Q: The target is a helix-turn-helix protein from Bacteroidota, possibly a single domain of it.

Target sequence: MANFGYYIKIEREKREWTQTEFGAKIGINTSAISRIENGNQYFSKSKLKKLADLFQTDIQTVTDLFFADKFARESFKYKCSDTVFKVAEETAIYIKNGNSIQR

Starting minibinder: SLEEDEAALQATVASLANAPGNREAQVAGALLLMFPVAVQDEDNRAEVRREAANILSSARRLGLSRSMLRRMRRFIRRFIRYHFRRRRAEANQ

Predicted structure:
């Protein structure tokens, strides 16, 4: 999968839904669906549960895809190098284990 | 302008996240990047402030220096102002 908007597009097309039909099911207008699928607008975090229900996919899978895509796109927008992904992973491990960052 | 504010915020994160050999700066940059990710389209100020508190709490638990925490707070205040200005501009289109 290239990004979250593309994931949404593929899942919608599998079900043979138009953007208008899908928008009605998820509560998003057609032009916003088009922008989301093309990567020009982020999908709303508040609608992830409804999306997971519509796609019959567990909420954790959809949430992981959403945040992975958003983190990657924001890191690019903020001109971070690829090392930011490794640092984020290490930081999450430190938080889980309660360890302090060594300076 | 919104574009100037965005560029300044981006430069701050990049300078921290990309700092070779400076783990404190790299961790600070990664945490600050998580803030735009978390607040994306949130319009509720209390929720945005709660996400900010979560970021700063993580930084304190990780032992980031007081000077870095001050820099992070400054970024967060500037981002929150930019965020709601951007949200208002988008709502008026």
């Amino acid at each position: 999968m290239a990004n979250f908007g593309y994931y949404i597009k593929i899942e919608r097309e599998k079900r043979e839904w138009t953007q208008t039909e899908f928008g009605a099911k998820i509560g998003i207008n057609t032009s916003a669906i088009s922008r989301i699928e093309n990567g020009n607008q982020y999908f709303s975090k508040s609608k992830l549960k409804k999306l997971a229900d519509l796609f019959q996919t567990d909420i954790q899978t959809v949430t992981d895809l959403f945040f992975a895509d958003k983190f990657a796109r924001e890191s690019f927008k903020y001109k971070c190098s690829d090392t930011v992904f490794k640092v984020a992973e290490e930081t999450a491990i430190y938080i889980k284990n309660g360890n302090s960052i060594q300076r | 302008s919104l574009e100037e504010d965005e560029a300044a915020l981006q430069a701050t994160v990049a300078s921290l996240a990309n700092a070779p050999g400076n783990r404190e700066a790299q961790v600070a940059g990664a945490l600050l990047l998580m803030f735009p990710v978390a607040v994306q389209d949130e319009d509720n100020r209390a929720e945005v402030r709660r996400e900010a508190a979560n970021i700063l709490s993580s930084a304190r638990r990780l032992g980031l220096s007081r000077s870095m925490l001050r820099r992070m707070r400054r970024f967060i205040r500037r981002f929150i102002r930019y965020h709601f200005r951007r949200r208002r501009a988008e709502a008026n289109q």

A: All structures and changes in binding described here are computed predictions, not measurements.

Q: Is L33Y an upgrade over the starting design?

A: No, it's a predicted downgrade. Leu33, in the binder's second helix, rests against the target's Phe71, Glu74, Ser75 and Tyr78. With tyrosine, no reliable bound arrangement emerges, perhaps because its ring and hydroxyl don't fit there.

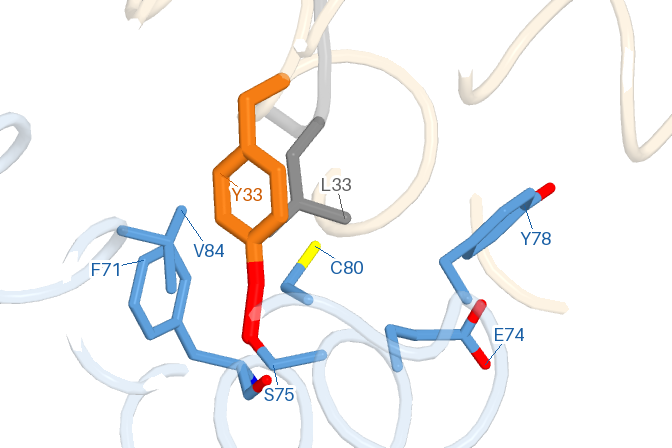
L33Y near the target's Phe71, Glu74, Ser75 and Tyr78, with the old side chain gray, the new one orange and target residues blue. These views use one predicted model apiece and draw its polar contacts as dashes; a bond that most other predictions lack is treated as absent in the text.

Q: Would L33T bind less well than the starting design?

A: Yes, it's expected to bind less well, and its placement is again uncertain. Threonine is shorter and more polar than leucine. Together with tyrosine, it suggests this site favors a medium-sized hydrophobic side chain.

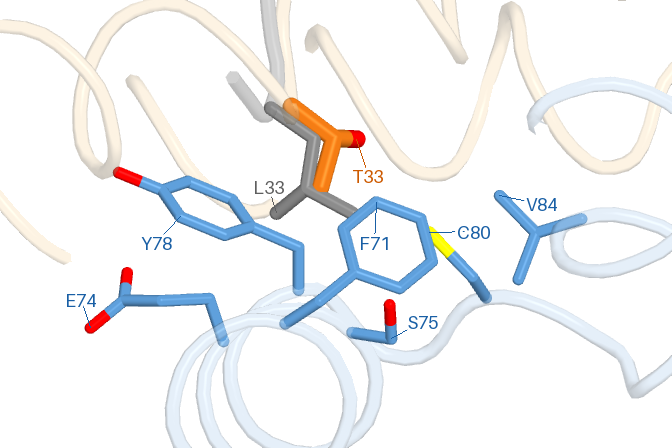
L33T beside the target's Phe71, Glu74, Ser75 and Tyr78.

Q: Does E24D tend to improve or spoil binding?

A: It tends to spoil predicted binding. The binder's Glu24, in helix 2, only grazes the target's Arg103, yet aspartate leaves the complex poorly defined. That faint contact explains little, though aspartate generally suits helices less well.

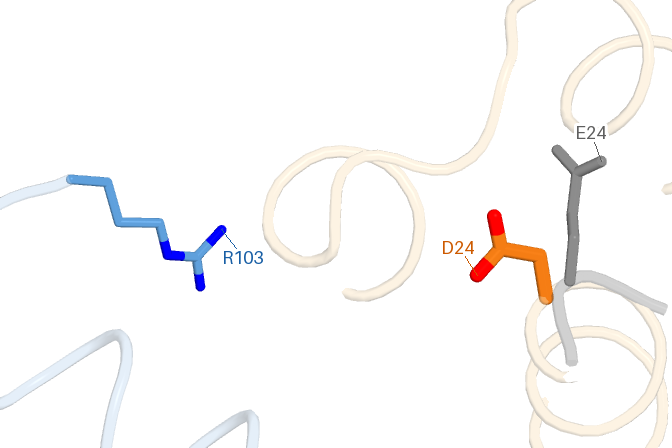
E24D with the target's Arg103.

Q: Does A30V raise, lower or preserve binding?

A: It raises predicted binding greatly and becomes the best design so far. Ala30, in binder helix 2, hardly reaches the target's Val84, Val87 and Ala88. Valine sits against Val87 and Ala88, probably filling a hydrophobic gap. Elsewhere, the binder's Glu24 settles against the target's Ile101, while its Asn18 loses a hydrogen bond to the Ser81 side chain.

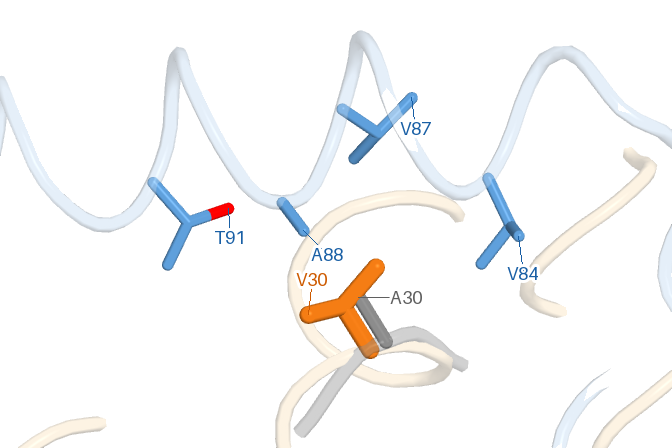
A30V among the target's Val84, Val87, Ala88 and Thr91.

Q: Are L33K and Q40W together an upgrade over the A30V design?

A: No, they're a large predicted downgrade, with no dependable docking. Lysine puts a charge where Leu33 meets the target's aromatic rings. Tryptophan replaces the binder's loop residue Gln40, which hydrogen-bonds to the backbone of the target's Phe43 and Lys45 and leans on Phe66 and Lys70. Either replacement could be responsible.

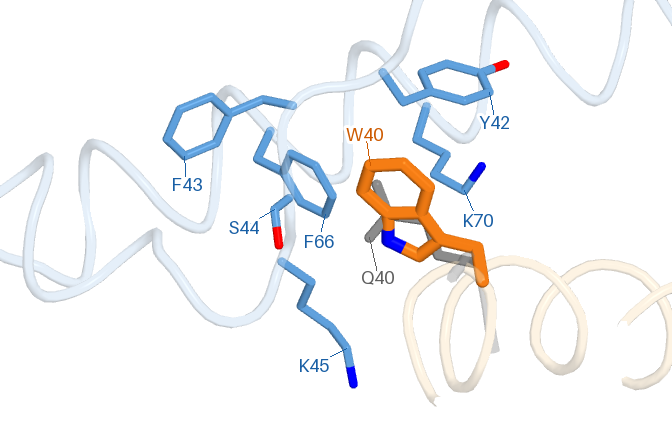
Q40W near the target's Tyr42, Phe43, Ser44, Lys45, Phe66 and Lys70.

Q: Would A14D bind less well than the best design so far?

A: Yes, far less well, according to the prediction. Ala14, in binder helix 1, lies against the target's Lys79. Aspartate might seem a natural partner for lysine, but no convincing complex forms. The spot may be too tight for a larger, charged group.

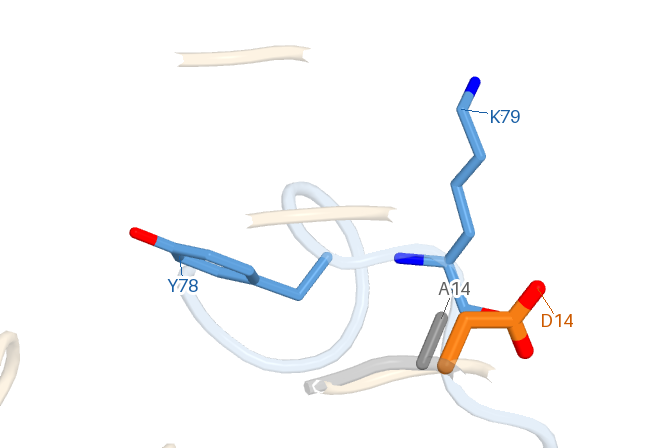
A14D beside the target's Tyr78 and Lys79.

Q: Does Q26M improve or spoil binding?

A: It spoils predicted binding badly. At this position in binder helix 2, glutamine and methionine both contact the target's Val87. The binder's Glu24 loses its contact with Ile101, but its Arg86 also escapes a like-charge encounter with Lys77. These shifts don't readily explain so large a drop.

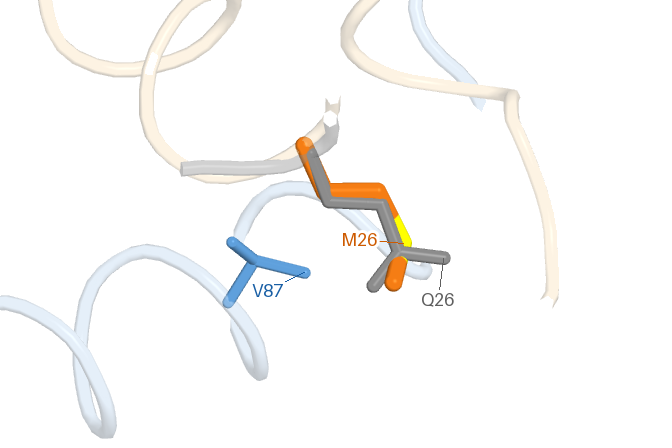
Q26M against the target's Val87.

Q: Does A17L raise, lower or preserve binding?

A: It lowers predicted binding. In binder helix 1, leucine presses on the target's Cys80 and Val84, which alanine only brushes, and the binder's Gln40 gains contact with Tyr42. However, its Ala14 leaves the target's Lys79, and its Asn18 loses backbone hydrogen bonds to Lys79 and Ser81. The added bulk may push the helix away from that loop.

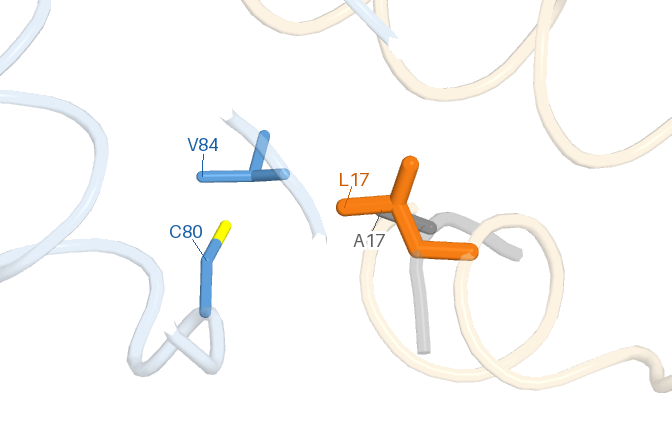
A17L beside the target's Cys80 and Val84.

Q: Is F75L an upgrade?

A: No, it's a steep predicted downgrade. The binder's Phe75, in helix 4, just skims the target's Tyr78, and leucine makes no lasting contact. Despite gains at Ser81 and Ser44 of the target, the binder's Gln10 loses its hydrogen bond to the Lys77 backbone, and its Ala14 and Asn18 let go of Lys79. The ring may brace helix 1 from within the binder.

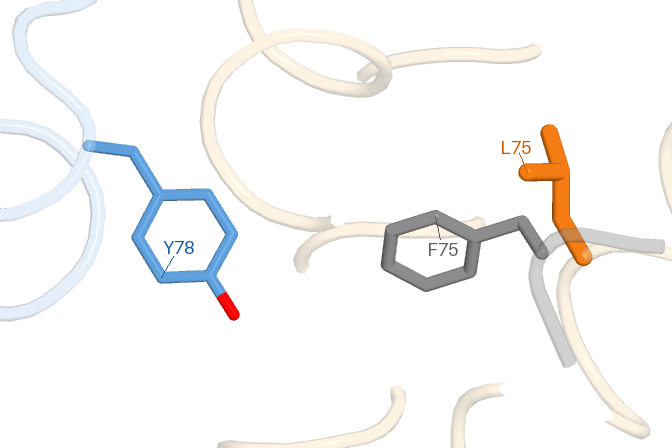
F75L with the target's Tyr78.

Q: Would F79N bind less well than the best design so far?

A: Yes, modelled binding is weaker. Both side chains, also in binder helix 4, scarcely meet the target's Tyr78. The losses lie elsewhere: binder Gln10 to the Lys77 backbone, Ala14 to Lys79, and Gly63 to Arg103. This phenylalanine too may support the binder's shape.

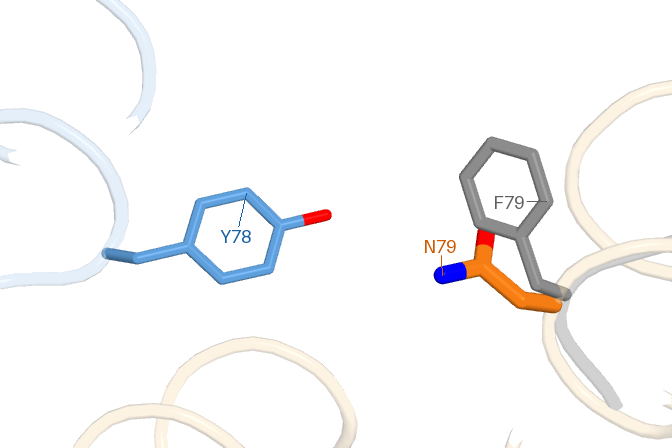
F79N with the target's Tyr78.

Q: Does N18L improve or spoil binding?

A: It spoils predicted binding severely. Asn18, in binder helix 1, hydrogen-bonds to the backbone of the target's Lys79 and Ser81. Leucine's side chain cannot do that, which probably explains why the binder finds no settled position.

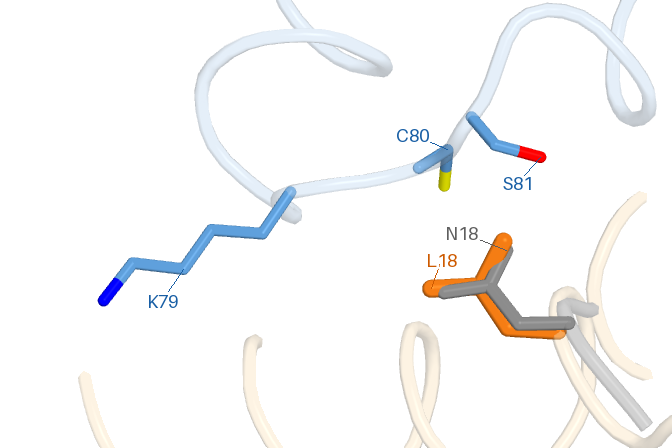
N18L near the target's Lys79, Cys80 and Ser81.

Q: Do P36I and R45E together raise, lower or preserve binding?

A: They raise predicted binding, giving a new best design so far. Isoleucine keeps proline's contact with the target's Tyr78 and may make binder helix 2 more regular. Position 45, in binder helix 3, has no consistent target contact either way, though glutamate could suit the lysine-rich surface. The binder's Val30 gains Thr91, and its Gln40 trades backbone hydrogen bonds with Phe43 and Lys45 for a bond to Lys70 and contact with Tyr42. Binder Ala38 also loses its bond to Lys45. Neither replacement can be credited alone.

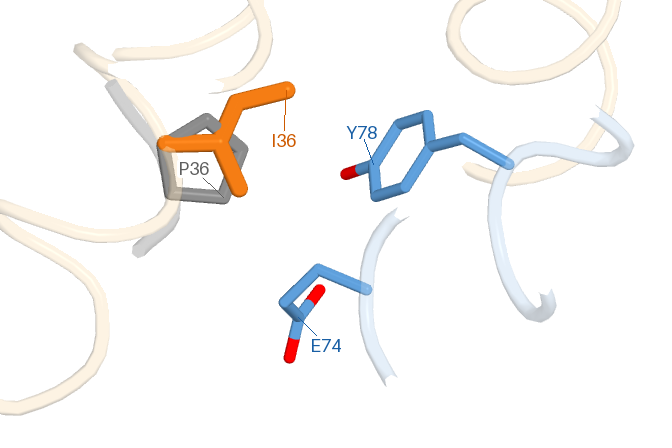
P36I beside the target's Glu74 and Tyr78.

Q: Is D41E an upgrade over that design?

A: No, it's a predicted downgrade. The binder's loop residue Asp41 forms a salt bridge with the target's Lys45. Glutamate keeps the charge but makes only glancing contacts, perhaps because its extra length misplaces the carboxylate. The binder's Gln40 also switches its hydrogen bond from Lys70 to Glu74.

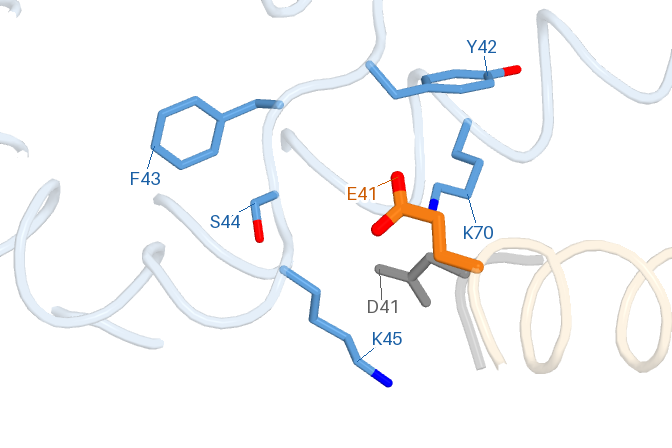
D41E near the target's Tyr42, Phe43, Ser44, Lys45 and Lys70.

Q: Would Q40P bind less well than the best design so far?

A: No, it's expected to bind better, and it is carried forward. Proline gives up glutamine's contacts with the target's Tyr42 and Lys70. In exchange, the backbones of binder Val37 and Ala38 hydrogen-bond to Lys70 and Lys45 respectively, and binder Ile36 reaches Glu74. A stiffer loop may seat the end of helix 2 better.

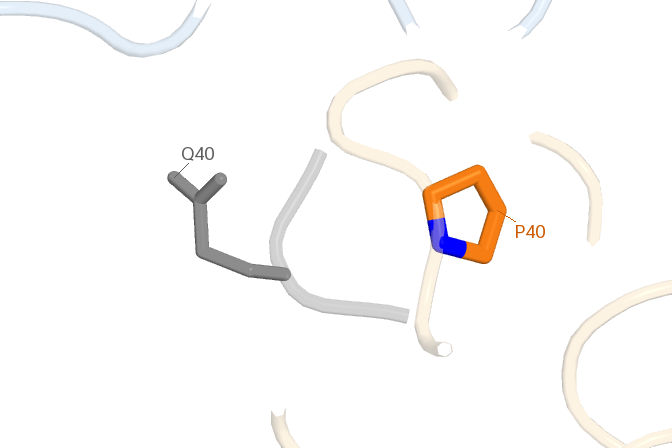
Q40P, with the old binder laid onto the new pose and no target residue close enough to draw.

Q: Does Q26R improve or spoil binding?

A: It seems to do neither in the prediction, so glutamine stays. Arginine keeps the contact with the target's Val87. Given methionine's result, this position may prefer a long side chain with a polar tip.

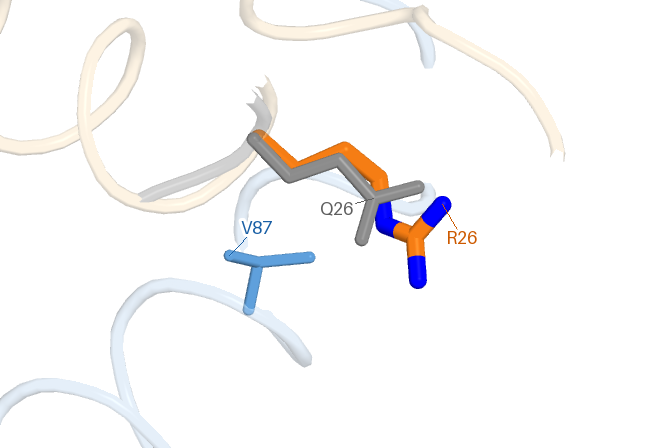
Q26R against the target's Val87.

Q: Does D41L raise, lower or preserve binding?

A: It roughly preserves predicted binding and isn't kept. With Pro40 in place, the binder's Asp41 only brushes the target, so there is no salt bridge to lose. Leucine gains contact with the target's Tyr42, while binder Gln10 loses contact with Lys79, possibly an even trade.

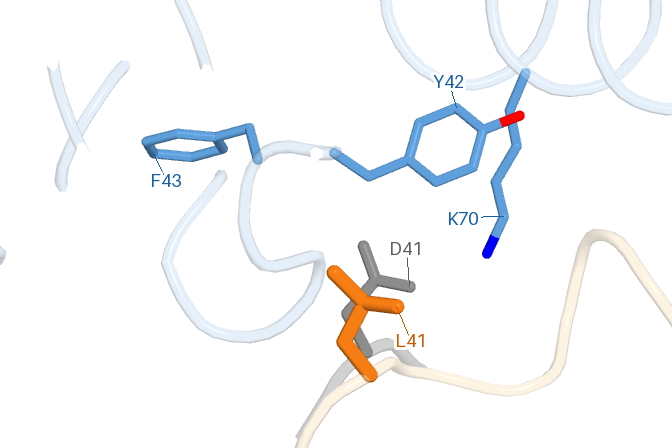
D41L near the target's Tyr42, Phe43 and Lys70.

Q: Which design is best overall?

A: The one carrying A30V, P36I, Q40P and R45E. It is predicted to bind far better than the start, with a confidently modelled interface.

Final sequence: SLEEDEAALQATVASLANAPGNREAQVAGVLLLMFIVAVPDEDNEAEVRREAANILSSARRLGLSRSMLRRMRRFIRRFIRYHFRRRRAEANQ

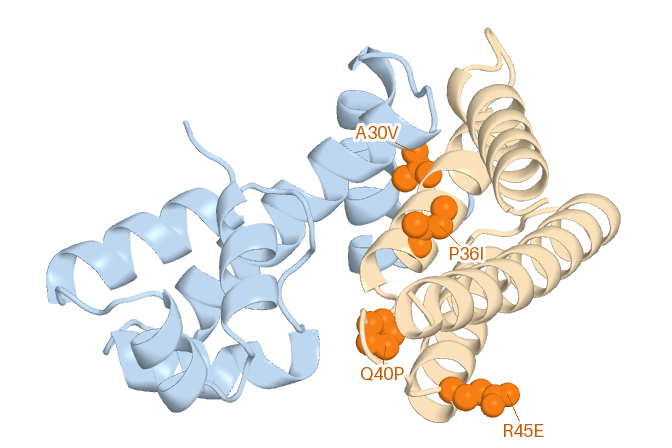
The final complex, with the target pale blue, the binder pale orange and the changed side chains as orange spheres.

Q: What does this target want from a binder?

A: The predictions favor a hydrophobic face on binder helix 2: Val30 against the target's Val87 and Ala88, Leu33 and Val37 against Phe71, and Ile36 against Tyr78. The binder's Leu62 adds contact with the target's Tyr94 and Ile95.

Around that face, they favor polar anchors, with binder Gln10 and Asn18 bonding to the target's backbone at Lys77, Lys79 and Ser81. Within the binder, they also favor small residues at 14 and 17, glutamate at 24, a polar tip at 26, proline at 40 and phenylalanines at 75 and 79.

They disfavor bulkier or more polar residues at binder position 33, and extra packing that costs helix 1 its hydrogen bonds to the target.